Engineer: The target is the ribonuclease VapC from an unclassified Acidobacteriota bacterium: MATRRGNGEAGLGDHHRGSRRPGLTVWAYCDTSALVKRYVREPGRRKLLALLSERSCASSALTPVEIRSAFRRRVHEGSLAATRLPTLLNRLAADRSHWTLVAVGPEVLAVAETLAATHPLRALDAIHVASAQLFSARMPAPPLFVSADRRQADVAGAMGLTVRFIE

The starting design is a 65-residue minibinder: MTIEQAEQLLEFAKQVGTEYQARFFLVNLERNIPVASPEKREGLERLYREGERLLAELERRRAAA

Predicted structure:
Amino acid sequence: MATRRGNGEAGLGDHHRGSRRPGLTVWAYCDTSALVKRYVREPGRRKLLALLSERSCASSALTPVEIRSAFRRRVHEGSLAATRLPTLLNRLAADRSHWTLVAVGPEVLAVAETLAATHPLRALDAIHVASAQLFSARMPAPPLFVSADRRQADVAGAMGLTVRFIE
Amino acid sequence: MTIEQAEQLLEFAKQVGTEYQARFFLVNLERNIPVASPEKREGLERLYREGERLLAELERRRAAA
Repeated sequence: MATRRGNGEAGLGDHHRGSRRPGLTVWAYCDTSALVKRYVREPGRRKLLALLSERSCASSALTPVEIRSAFRRRVHEGSLAATRLPTLLNRLAADRSHWTLVAVGPEVLAVAETLAATHPLRALDAIHVASAQLFSARMPAPPLFVSADRRQADVAGAMGLTVRFIE
Repeated sequence: MTIEQAEQLLEFAKQVGTEYQARFFLVNLERNIPVASPEKREGLERLYREGERLLAELERRRAAA
């Protein structure tokens, strides 16, 4: 069990540098319920942005599809002006080039099937938790799982992920 | 994107060991290399070539099955 990482955030001395550790990237795996808040003004947006200001972002290959769907739904419901869509879609396209997307392959689907069989998760929610588990198991430092969906957050916590629920 | 981020992502793709994940790695770097600072670009291009070798190896394993 060879893990150790010191976050050398110095209060004095070299405070304008911030970090002393050249090293491991700190990750957040954000499901769609969390990540959509980057683009729309909803409760939890400030917390999401703060988390991402110091973390690299991972999510599922599903997430850009889900976010585009969420934009269309909000336009249909009248809570997002259709004239805002081109700007939001451009921002999404630019942002996704910096995200790590976990492919929805056989390994993810196998775990998601088990999760959906043993927990009250919708299929896409199970895919997110499975993707986060796969990512966590293969990265040097475990990511923070960030969600605004209570069921996903609870199941992720039960699976041993470090969870940040945002609302 | 930092060199360290790209290194971790390449390692992730290697450990997953599927053509799908290797392709996502390559797409991610393709989007980041053109906008990278000059001092990072060479490192990212090197990692991109490693990803290409990973994908080619995975394709060979599939073909040999």

Which site are we discussing?

Analyst: It centers on the target's strand from Thr100 to Val102, with the helical stretch from Arg96 to His98, and Phe135, Arg138 and Met139 nearby. Every structure and every effect on binding here is a prediction, not a measurement. The starting design, our initial reference, has no reliable placement on the target.

Engineer: What does a mutant with L9R, F24Y and R31L do?

Analyst: It is predicted to bind worse. The changes add charge to the binder's first helix, and add a hydroxyl and remove a charge on the second. Neither design docks convincingly, so contacts cannot explain the decline.

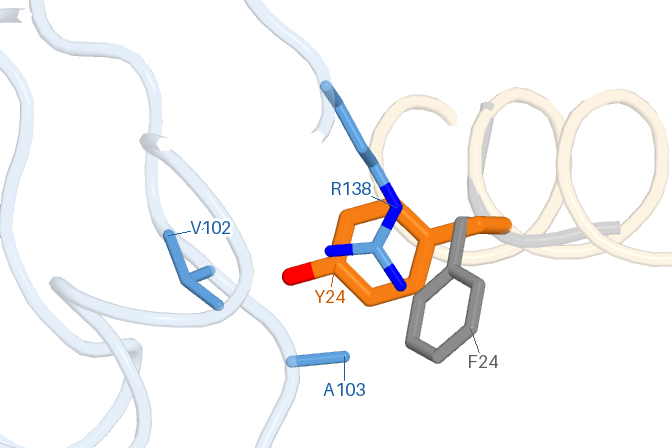
F24Y near target Val102, Ala103 and Arg138, with the old side chain gray, the new one orange and target residues blue. Here and below, any dashes link polar atoms that lie close in one sampled model; the text counts only contacts that most of the models share.

Engineer: And L9V, Q21R and G51A, one in each helix?

Analyst: Together they are computed to be unfavorable. The placement stays uncertain, and no single change can be blamed.

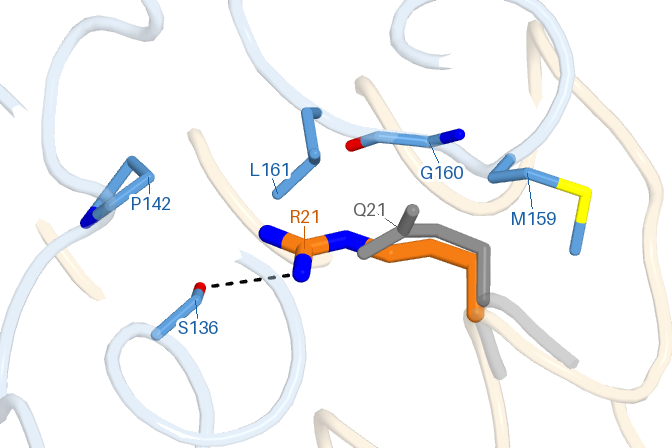
Q21R with target Ser136, Pro142, Met159 and Leu161.

Engineer: What about E4N, F12L and V16E, all in the first helix?

Analyst: Weaker binding is predicted. The mutant gives up an aromatic ring and moves a negative charge along the helix, but offers no dependable interface to interpret.

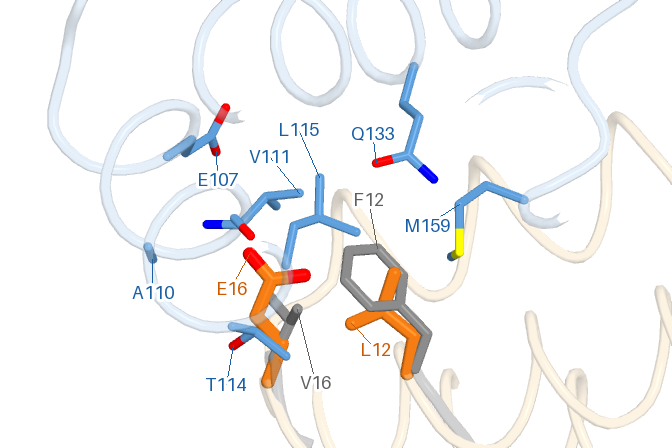
F12L and V16E with target Glu107, Val111, Leu115 and Gln133.

Engineer: N32E alone?

Analyst: This mutant is predicted to bind worse. Replacing an amide with an acid on the second helix leaves the docking unresolved, so we keep the starting design.

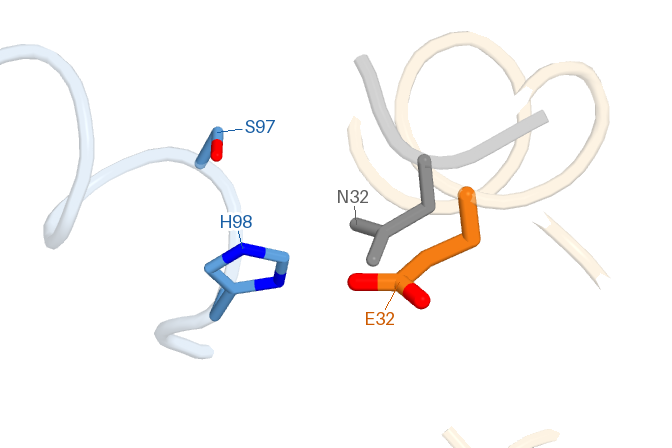
N32E with target Ser97 and His98.

Engineer: How about Q5K, Y20E and N28Q?

Analyst: That mutant is predicted to bind far more tightly and becomes the reference. A defined pose appears. Binder Lys5 lies against target His98 and hydrogen-bonds to its backbone and to Thr100. Binder Glu20 rests on target Gly105 and Pro106, while Gln28 grazes target Trp99. Lysine's long reach may help anchor the first helix, but the three changes share the credit.

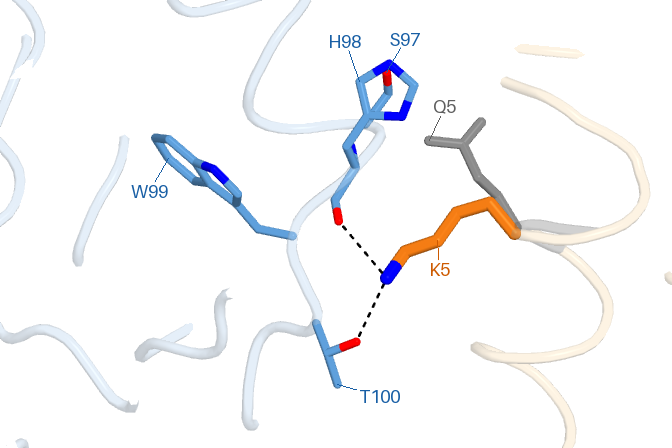
Q5K with target Ser97, His98, Trp99 and Thr100.

Engineer: What does F12Y do to this reference?

Analyst: It is computed to be strongly unfavorable. Binder Phe12 nestles among target Thr100, Val102, Phe135 and Met139, and with tyrosine the reliable pose disappears. The only addition is a hydroxyl, so this largely nonpolar patch probably lacks room or a hydrogen-bond partner for it.

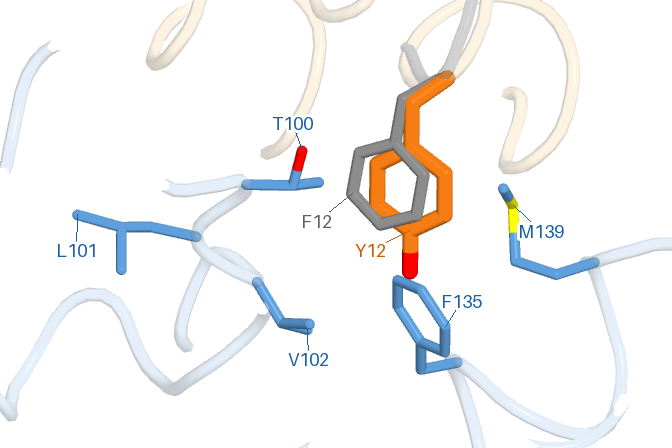
F12Y with target Thr100, Val102, Phe135 and Met139.

Engineer: And N32E in this background?

Analyst: Here it is predicted to bind better, and Glu32 joins the reference. Binder Asn32 only brushes target Ser97, whereas the longer glutamate hydrogen-bonds to it. The same change is unfavorable in the starting design, which suggests it helps only once other contacts hold the helix in position.

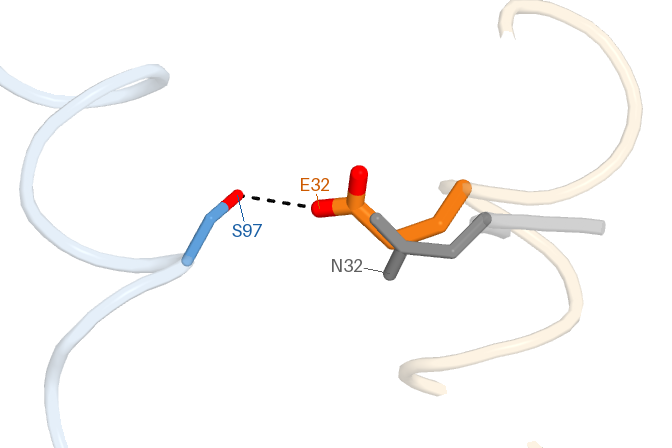
N32E with target Ser97.

Engineer: What about V35E, further along that helix?

Analyst: Predicted binding is essentially unchanged. The pose differs, but neither valine nor glutamate makes a lasting contact with the target. The reference keeps Val35.

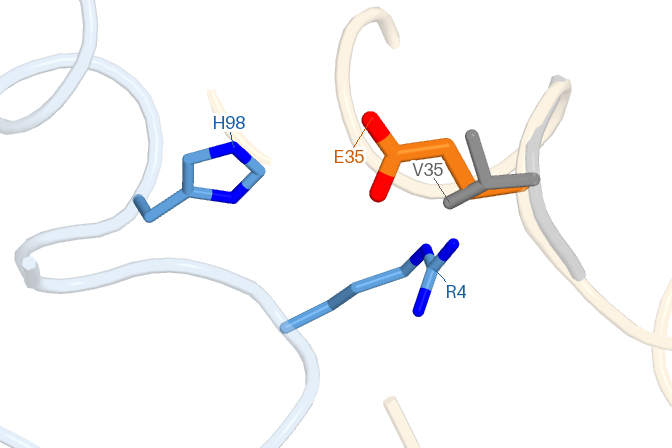
V35E with target Arg4 and His98.

Engineer: Suppose we combine E4Y, K5W and F24Y.

Analyst: Much weaker binding is predicted, in a different pose. Binder Tyr4 gains a hydrogen bond to target Glu107, but Trp5 merely skims target Arg138, without the lysine's bonds to His98 and Thr100. Binder residue 24 leaves target Ala61 and Leu101 for Met139 and Pro140. Losing the lysine is a plausible cause, though it is not isolated.

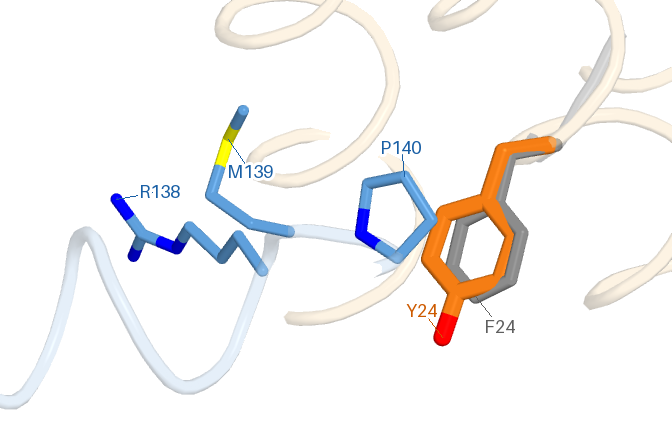
F24Y with target Arg138, Met139 and Pro140.

Engineer: What happens with E4D, Q21K and Q28N?

Analyst: The mutant is predicted to bind far worse, with no trustworthy pose. In the reference, binder Gln21 hydrogen-bonds to the backbone of target Leu101 and Ala103, while Glu4 and Gln28 make little or no contact. An amide can both donate and accept hydrogen bonds, whereas lysine only donates, so Q21K is the likeliest suspect.

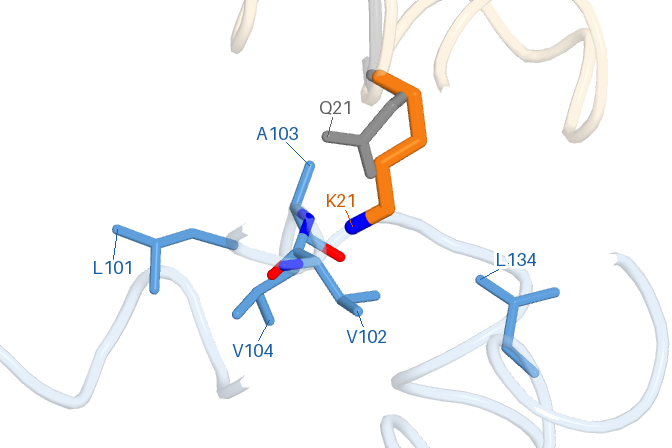
Q21K with target Leu101, Val102 and Ala103.

Engineer: And F24H, V35E and K40E?

Analyst: The set is computed to be about neutral, so the reference stands. Binder His24 meets target Ala103 instead of Ala61 and Leu101, Glu35 grazes target His98, and position 40 stays out of contact. As the pose shifts, binder Glu4 gains hydrogen bonds to target Thr25, while Lys5 loses hold of target His98. These exchanges may cancel.

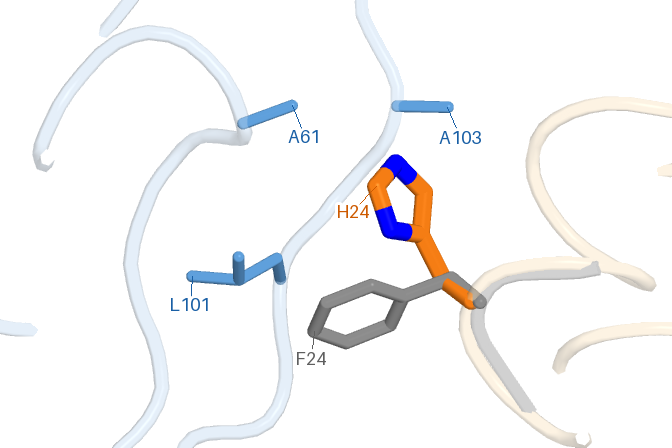
F24H with target Ala61, Leu101 and Ala103.

Engineer: How do E4A, T18S and F24V fare?

Analyst: Tighter binding is predicted, and all three enter the reference. Binder Val24 sits on target Leu101 and Ala103, where phenylalanine touches Ala61 and Leu101. Binder Gln28 now hydrogen-bonds to the backbone of target Arg96 and Trp99. Target Arg138 gains packing from binder Gln15 but loses a bond to the Val16 backbone. Neither Ala4 nor Ser18 contacts the target steadily, so the smaller residue 24 may be letting the helix settle.

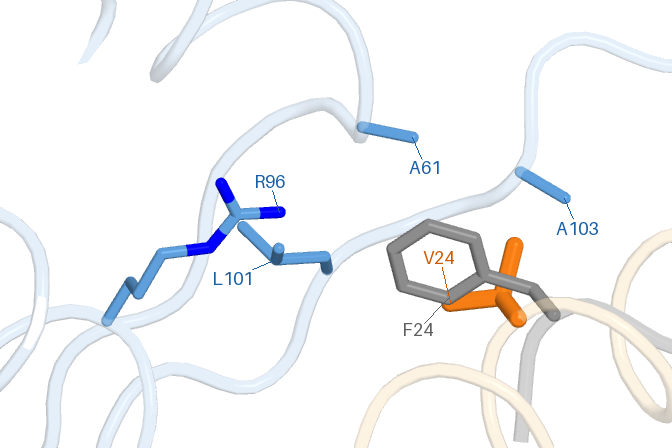
F24V with target Ala61, Arg96, Leu101 and Ala103.

Engineer: What if we reverse just one, with V24F?

Analyst: The reversal is computed to be highly unfavorable. The ring reaches target Ala61 as well as Leu101 and Ala103, but the pose shifts. Binder Lys5 and Gln8 lose their hydrogen bonds to target Thr100, and the Gln15 backbone loses its bond to target Arg138. This isolates valine's value in this background, where extra bulk seems to displace the neighboring helix.

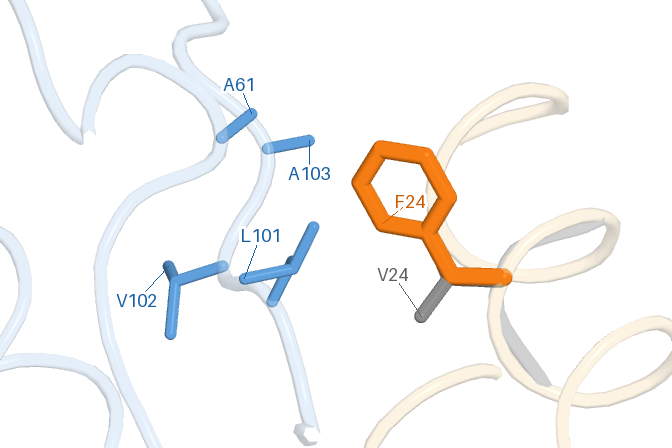
V24F with target Ala61, Leu101, Val102 and Ala103.

Engineer: What about L9V, Q28E and E32R?

Analyst: This mutant is predicted to bind much more weakly and has no settled placement. Binder Leu9, which leans on target Thr100, is shortened. Glu28 lacks the amide that can donate to backbone carbonyls at target Arg96 and Trp99, and Arg32 reverses the charge of target Ser97's partner. Any of these could matter.

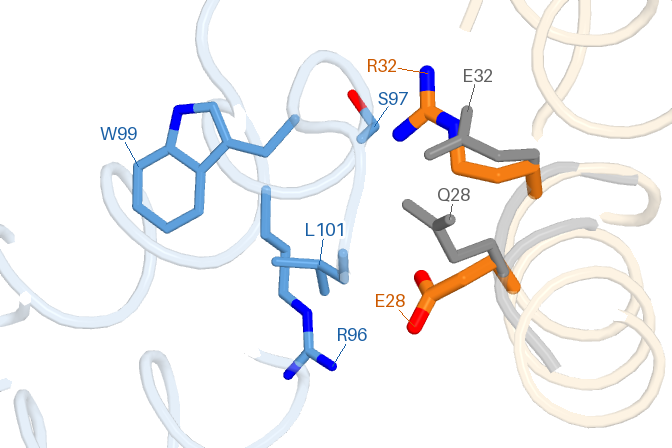
Q28E and E32R with target Arg96, Ser97 and Trp99.

Engineer: And E20Y, V24F and E32N together?

Analyst: Far worse binding is predicted, with the binder docked differently. Its Tyr20 lies against target Glu107, Gln133 and Leu134 rather than Gly105 and Pro106. Phe24 moves from the target's strand to Gln133, Ser136, Ala137 and Leu161, and Asn32 loses target Ser97. V24F is already costly alone, so the other changes are hard to judge.

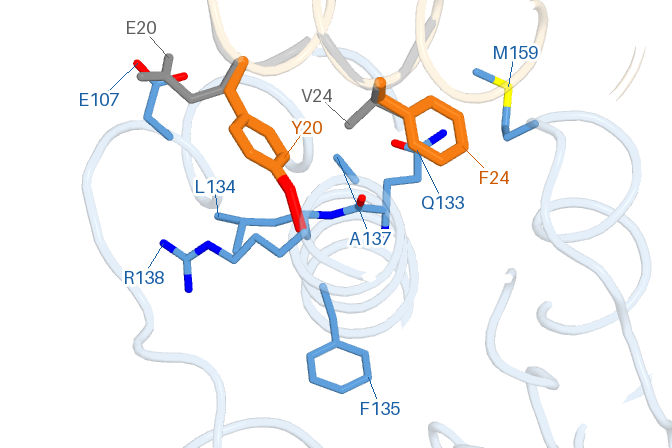
E20Y and V24F with target Glu107, Gln133, Leu134 and Ala137.

Engineer: What do F12L, V16P and Q28R give?

Analyst: They are computed to be very unfavorable, leaving no credible pose. Leucine may underfill the target patch around Val102 and Phe135. Proline can distort the first helix where binder Val16 brushes target Leu134 and Arg138. Arginine replaces binder Gln28's backbone-binding amide and would bring positive charge near target Arg96. Their separate effects are unknown.

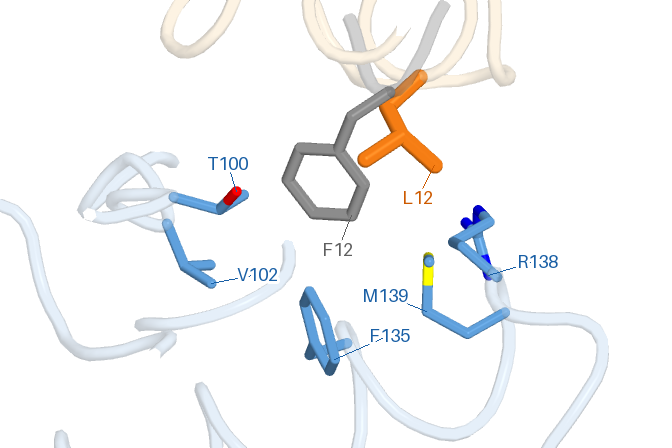
F12L with target Thr100, Val102, Phe135 and Met139.

Engineer: Which design is best overall?

Analyst: The one carrying E4A, Q5K, T18S, Y20E, F24V, N28Q and N32E, predicted to bind far better than the start and with a confidently modelled interface: MTIAKAEQLLEFAKQVGSEEQARVFLVQLEREIPVASPEKREGLERLYREGERLLAELERRRAAA

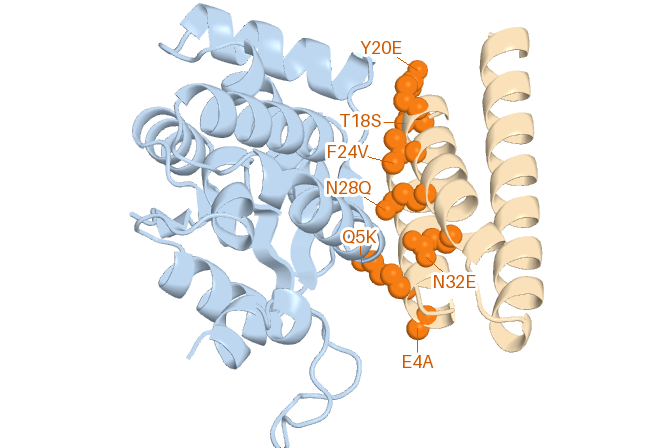
The whole final complex, with the target pale blue, the binder pale orange and side chains that differ from the start as orange spheres.

Engineer: So what does this target want from a binder?

Analyst: The predictions favor two helices lying along the target's strand, combining nonpolar packing with hydrogen bonds, many to the backbone. Single changes give the firmest evidence: binder position 12 favors phenylalanine against target Val102, Phe135 and Met139, position 24 a compact valine over target Leu101 and Ala103, and position 32 a glutamate reaching target Ser97.

Contacts and combined changes also support binder Lys5 at target His98 and Thr100, Gln8 and Leu9 at Thr100, Glu20 at target Pro106, and the amides of Gln21 and Gln28 against the target backbone. In this pose, the predictions argue against a hydroxyl on the ring at 12 or phenylalanine at 24 and, less certainly, against charged replacements for the glutamines at 21 and 28.